Researcher: An arginine on a target helix lies close to both an acidic and a basic side chain of our antibody Fv. The target is a bacterial SCP orthologue domain-containing protein from Actinomycetes, possibly just one domain of it.

Target sequence: MARRRIDPGEGELALAAWQRGEATPAQVRTAVRYGLQTLADRAPGTSVEVRVPPAGVVQVIEGPRHTRGTPPNVVETNPDTFLALATGQTSWPDAVGSGAVTASGSRANLTGWLPLWP

Starting Fv: VH: EVQLVQSGAEVKKPGASVKVSCKASGYSFRYEGYHWVRQAPGQGLEWIGGIVLLFDKIVYRRKFQGRVTMTADTSTSTVYMELSSLRSEDTAVYYCARSPGWFPINVWGQGTLVTVSS VL: DVQVTQSPSSLSASVGDRVTITCRSSQSLENEDGDNFLSWYLHKPGKAPQLLIYQASYRQSGVPDRFSGSGSGTDFTLTISSLQPEDFATYYCMQTKSDPRTFGQGTKVEIK

Backbone model:
Amino acid sequence: MARRRIDPGEGELALAAWQRGEATPAQVRTAVRYGLQTLADRAPGTSVEVRVPPAGVVQVIEGPRHTRGTPPNVVETNPDTFLALATGQTSWPDAVGSGAVTASGSRANLTGWLPLWP
Amino acid sequence: EVQLVQSGAEVKKPGASVKVSCKASGYSFRYEGYHWVRQAPGQGLEWIGGIVLLFDKIVYRRKFQGRVTMTADTSTSTVYMELSSLRSEDTAVYYCARSPGWFPINVWGQGTLVTVSS
Amino acid sequence: DVQVTQSPSSLSASVGDRVTITCRSSQSLENEDGDNFLSWYLHKPGKAPQLLIYQASYRQSGVPDRFSGSGSGTDFTLTISSLQPEDFATYYCMQTKSDPRTFGQGTKVEIK
Repeated sequence: MARRRIDPGEGELALAAWQRGEATPAQVRTAVRYGLQTLADRAPGTSVEVRVPPAGVVQVIEGPRHTRGTPPNVVETNPDTFLALATGQTSWPDAVGSGAVTASGSRANLTGWLPLWP
Repeated sequence: EVQLVQSGAEVKKPGASVKVSCKASGYSFRYEGYHWVRQAPGQGLEWIGGIVLLFDKIVYRRKFQGRVTMTADTSTSTVYMELSSLRSEDTAVYYCARSPGWFPINVWGQGTLVTVSS
Repeated sequence: DVQVTQSPSSLSASVGDRVTITCRSSQSLENEDGDNFLSWYLHKPGKAPQLLIYQASYRQSGVPDRFSGSGSGTDFTLTISSLQPEDFATYYCMQTKSDPRTFGQGTKVEIK
């Protein structure tokens, strides 16, 4: 179920509010969805599912589709960690190593696609 | 520390125009909403309009459409509100205000009294 | 335009009283995520307005715990659990779901 695309201006405003520590809950969700949309635009595909509850989910990265009966490639994290990865405030190895990101499946690695906005 | 400092009180005759300035300090000027709100004597707060520079969003309340112009100068971090064809009922304290993104309004200027009398 | 209407227009209360102010919107202020775009402000003569509550129920940093907001959709409430001397002021709700932003007409809280 695809959500409406985030207008880039709205997304940038919400992201800026988050970076200043002033985002409301609604603005955090907007910033995350804008980041998920950006990731999906840059890495189109259906081989990896990226989940950032409660804000959203996208499919990304070229590769084989997940087939029924095999483990999916899933990245799961929280909104603040996702935005920190997207803006370069933390790294993929640090976020996975600390447990802030859960990555399961052999292809569940976003290293080549982060940060989105250095 | 976020601050908004407005220009001083004005006395105008009916039919004239007034331009109130609001200088912002302590934050990233282009990535925030700036709003103008007035309070006439004995009345409540009334939103006039607002502006976001990042993507040139400007919204005026319909009753002020055609008489109000909001502008900004990024080199001085200053927003302006000009109200033309002044009437006695335009006598009010005019506040500028700031929001992270487009809501919530969380910082206010000190107010500017505009008096319209013959 | 979305209209918001406050009740009561004024009230008298004593220090220590529980005070309740309501705000009703002509349209739902709730989005599909369950967020409610209503704010509450305190305003004293000669001072700038002060944000108390945003998104119906979130208290602004530095605002005392005695202030709380509740409600959803079209009906919202600001509660002051134990009124203090500094709380005598006019209170405004403001919807931020759609443009133009609109205020309620205000509720003046006076000392009894």

How do they meet?

Modeller: That arginine is R20. Target residues have no prefix, while H: and L: mark the binder's heavy and light chains, each numbered sequentially. The heavy chain covers L13, R20, E22 and Q27, and the light chain meets T24, P25, A26 and several arginines. Structures and outcomes alike are computed, with each effect judged by a prediction model's interface score and nothing measured in a laboratory.

Researcher: What does H:E32D/L:D35N/L:F37E do?

Modeller: It underperforms the start badly in silico. Originally, H:E32 in CDR-H1 forms a salt bridge with R20, while in CDR-L1, L:D35 pairs with R29 and L:F37 rests against A26. The mutant cannot be placed reliably, and no single swap can be blamed.

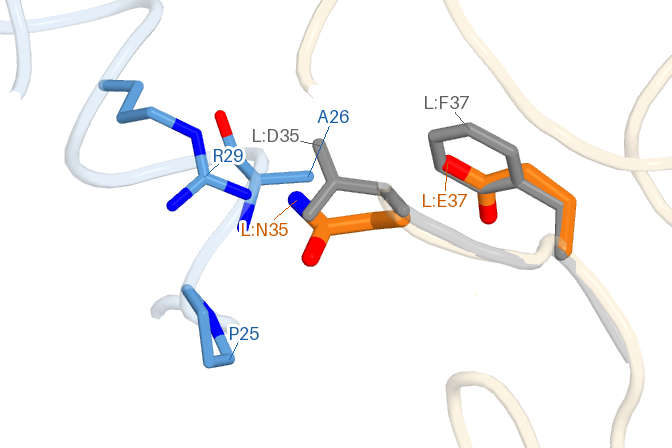
L:D35N and L:F37E overlaid on the earlier pose near P25, A26 and R29, with old side chains gray, new ones orange and target residues blue. In every panel, a dashed line is a polar contact in that particular model; a bond that most other predictions lack is treated as absent in the text.

Researcher: And H:G101A, in CDR-H3?

Modeller: Predicted affinity falls sharply. The glycine only grazes L13, R20 and Q27, yet alanine leaves no trustworthy model of the complex. Perhaps there is no room for a methyl group, or the loop needs a backbone shape that favors glycine.

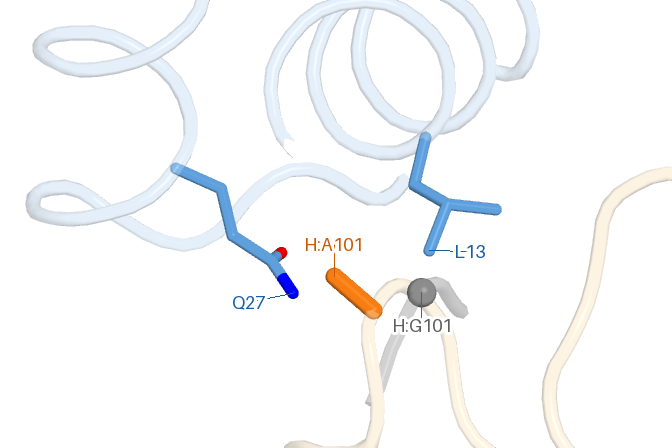
H:G101A superimposed on the earlier pose, with L13 and Q27.

Researcher: How about H:S28D/H:E32D/H:F55Y?

Modeller: It outperforms the start in silico and becomes the best design so far. In CDR-H1, H:D28 brushes R20, where serine had no steady contact. The shorter H:D32 keeps the R20 salt bridge without crowding the like-charged E22. In CDR-H2, H:Y55 lies against G9, whereas phenylalanine also reached L13. Reduced repulsion may help, but the swaps are not separated here.

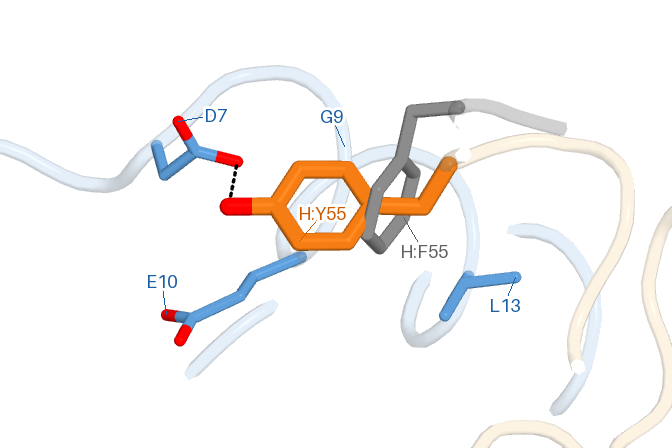
H:F55Y beside D7, G9, E10 and L13.

Researcher: What happens with H:F103S?

Modeller: It is predicted to boost binding and is carried forward. This CDR-H3 phenylalanine leaned on T24 and Q27, with a backbone hydrogen bond to Q27, and serine hardly reaches either. H:P104 also leaves T24, while H:Y31 gains E12. These contacts do not readily explain the improvement, though less bulk might let the loops settle better.

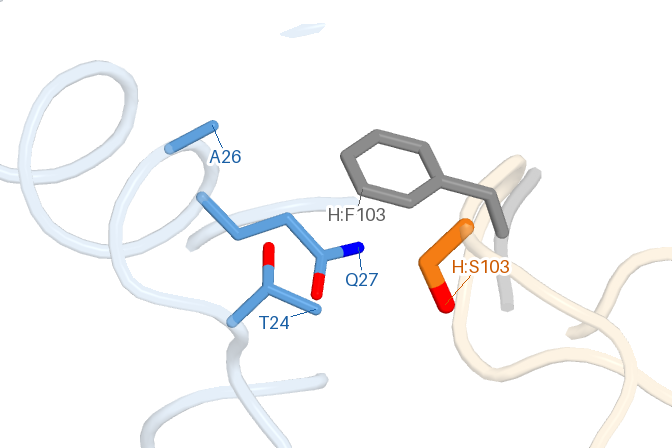
H:F103S with T24, A26 and Q27.

Researcher: And H:D32L/L:D35Y/L:Y54R?

Modeller: By the score, it is far inferior to the best design so far. No dependable binding arrangement emerges. The mutant removes acids paired with R20 and R29, and puts a positive charge where the framework residue L:Y54 met T24. Any of these could suit an arginine-rich surface poorly.

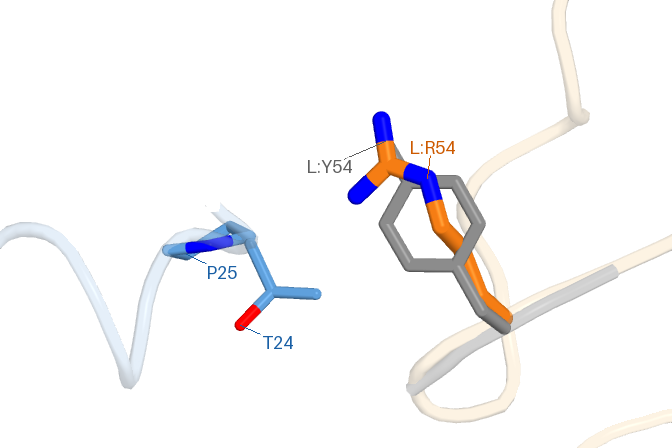
L:Y54R laid over the earlier pose, near T24 and P25.

Researcher: What about L:Y54K alone?

Modeller: That swap is predicted to be neutral and is not kept. Lysine only skims E22 and T24, suggesting that the tyrosine's packing against T24 is dispensable.

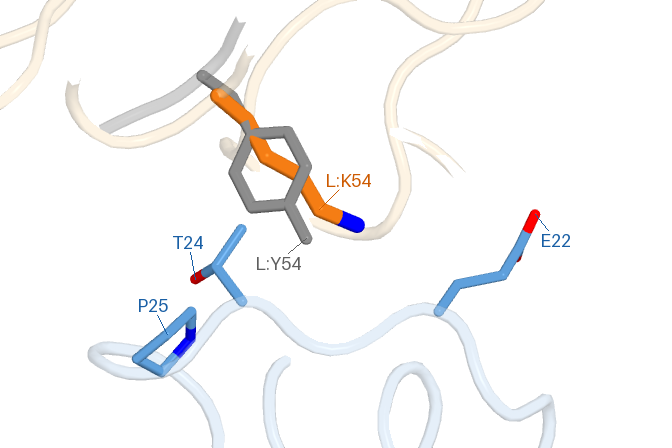
L:Y54K near E22, T24 and P25.

Researcher: And L:D35W?

Modeller: It is predicted to diminish binding greatly. Tryptophan spreads over P25, A26 and R29 but cannot form the aspartate's salt bridge. Elsewhere, H:Y27 gains R20, while H:Y31 loses E12 and H:N106 loses a hydrogen bond to E22. Extra surface seems a poor substitute for the charge pair.

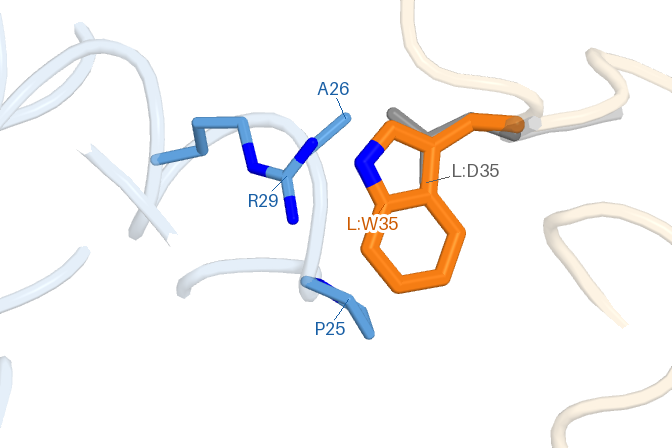
L:D35W with P25, A26 and R29.

Researcher: How does H:V52L/H:L54I, in CDR-H2, fare?

Modeller: It underperforms in silico. H:L52 meets L13 as valine did, but H:I54 keeps only L13, giving up the leucine's contacts with G9 and E12. H:Y27 again picks up R20. Both swaps remain hydrophobic, so shape probably matters at one position or both.

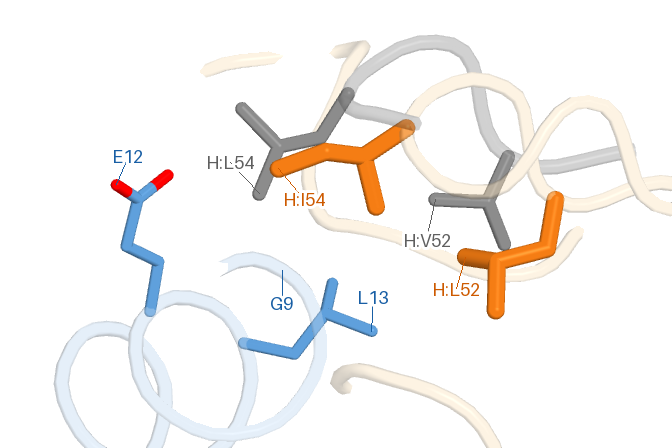
H:V52L and H:L54I alongside G9, E12 and L13.

Researcher: What does H:Y55I/H:P100A give?

Modeller: Predicted affinity rises, making this the best design so far. H:I55 covers G9 and L13, as the tyrosine does by this stage. In CDR-H3, H:A100 retains the proline's contact with E22 and backbone hydrogen bond to Q27. L:D33 loses a salt bridge to R3. The contacts leave the gain unexplained, and neither swap can take sole credit.

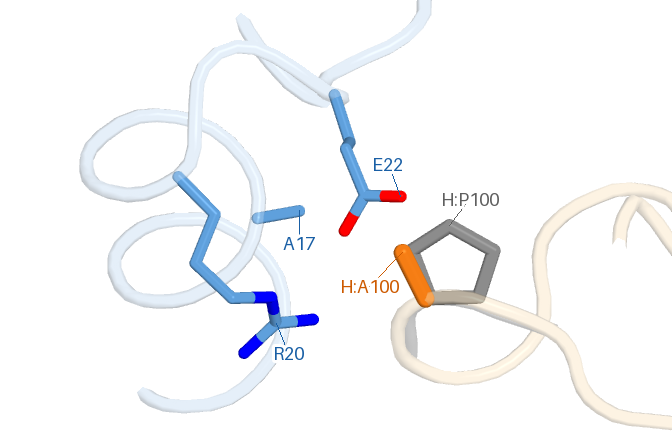
H:P100A near A17, R20 and E22.

Researcher: And L:F37E/L:Y54D?

Modeller: The pair is predicted to be strongly deleterious. The aromatic rings sat against A26 and T24, which the acids scarcely reach. L:Q55 in CDR-L2 loses its hydrogen bonds to T24 and the A26 backbone, and L:D35 slips off A26, although L:D33 regains R3. This uncharged patch may offer acids little in return for shedding water.

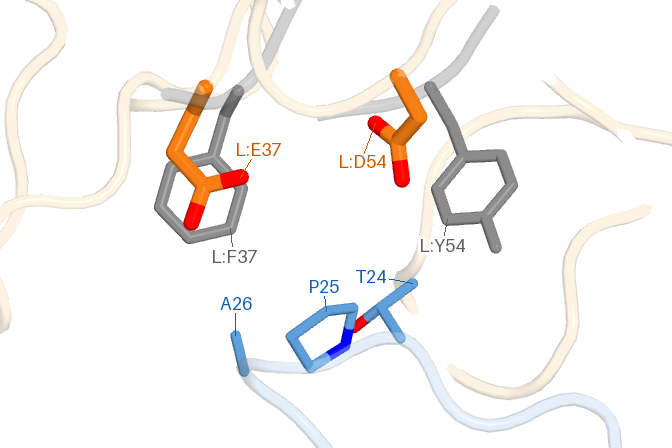
L:F37E and L:Y54D around T24, P25 and A26.

Researcher: What about the reversion H:D28S?

Modeller: Predicted affinity is essentially unchanged, and aspartate stays. Serine rests against R20 in place of the salt bridge that H:D28 now makes, so that charge pair appears optional.

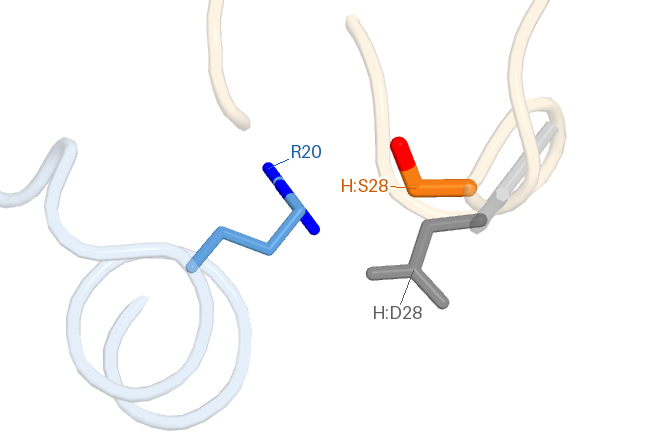
H:D28S beside R20.

Researcher: And the reversion H:D32E?

Modeller: It performs about equally in silico, so H:D32 remains. Glutamate still pairs with R20 but again approaches E22, and L:D33 recovers its R3 bridge. Either acid seems adequate here, which weakens the earlier idea about repulsion.

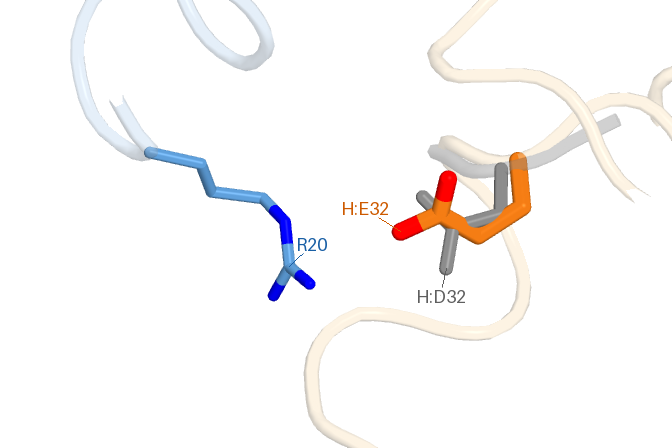
H:D32E next to R20.

Researcher: How about H:D28K/H:A100G/L:F37M?

Modeller: Predicted affinity falls steeply. H:K28 trades the R20 salt bridge for glancing contact with Q19 and R20. H:G100 keeps the Q27 hydrogen bond but loses E22. L:M37 has no steady contact, and L:D35 also leaves A26. Lost packing on both chains is a plausible cause, though each swap's share is unknown.

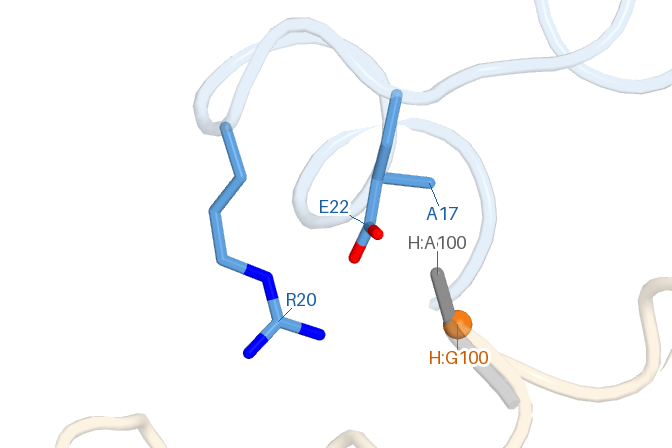
H:A100G with A17, R20 and E22.

Researcher: And H:D28R/H:L54R?

Modeller: The mutant is level by the score and is not adopted. H:R28 exchanges the R20 salt bridge for a hydrogen bond to Q19. H:R54 keeps the leucine's contact with L13 and pairs with E12, while L:D33 regains R3. Both swaps may be tolerated, or their effects may cancel.

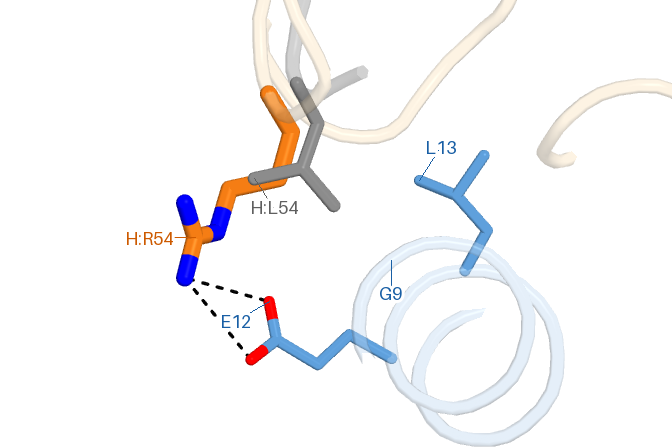
H:L54R near G9, E12 and L13.

Researcher: Which design is best overall?

Modeller: The one carrying H:S28D/H:E32D/H:F55I/H:P100A/H:F103S. It is far superior to the start by the score, and its interface is modelled with confidence.

Final Fv: VH: EVQLVQSGAEVKKPGASVKVSCKASGYDFRYDGYHWVRQAPGQGLEWIGGIVLLIDKIVYRRKFQGRVTMTADTSTSTVYMELSSLRSEDTAVYYCARSAGWSPINVWGQGTLVTVSS VL: DVQVTQSPSSLSASVGDRVTITCRSSQSLENEDGDNFLSWYLHKPGKAPQLLIYQASYRQSGVPDRFSGSGSGTDFTLTISSLQPEDFATYYCMQTKSDPRTFGQGTKVEIK

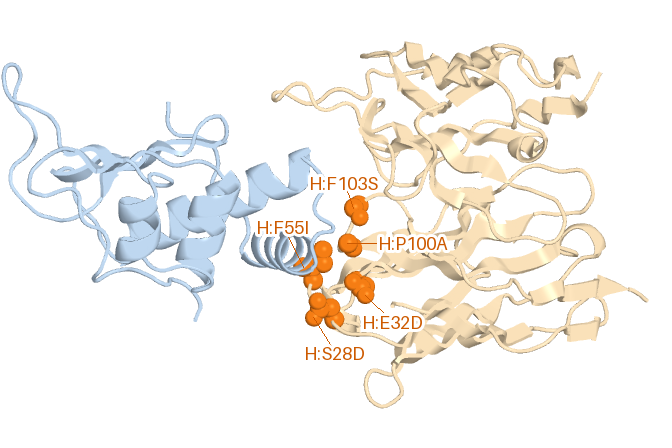
The whole final complex, with the target pale blue, the binder pale orange and side chains that differ from the start as orange spheres.

Researcher: What does this target want from a binder?

Modeller: The predictions favor acids facing its arginines: most clearly L:D35 at R29, along with L:D33 at R29 and R33, and either acid at H:32 for R20. Around L13, the favored design places H:Y31 and the aliphatic H:V52, H:L54 and H:I55. In CDR-H3 it uses small residues: H:A100 against E22 and Q27, glycine at H:101, and serine rather than phenylalanine at H:103. The T24 to A26 stretch takes hydrogen bonds from L:Q55 and aromatic packing from L:Y58 and L:F37, although the case for L:F37 rests on combined swaps. H:28 tolerates serine, and L:54 tolerates lysine.

The predictions argue against enlarging H:G101, trading the L:D35 charge for bulk, combining H:V52L with H:L54I, or placing acids at both L:37 and L:54.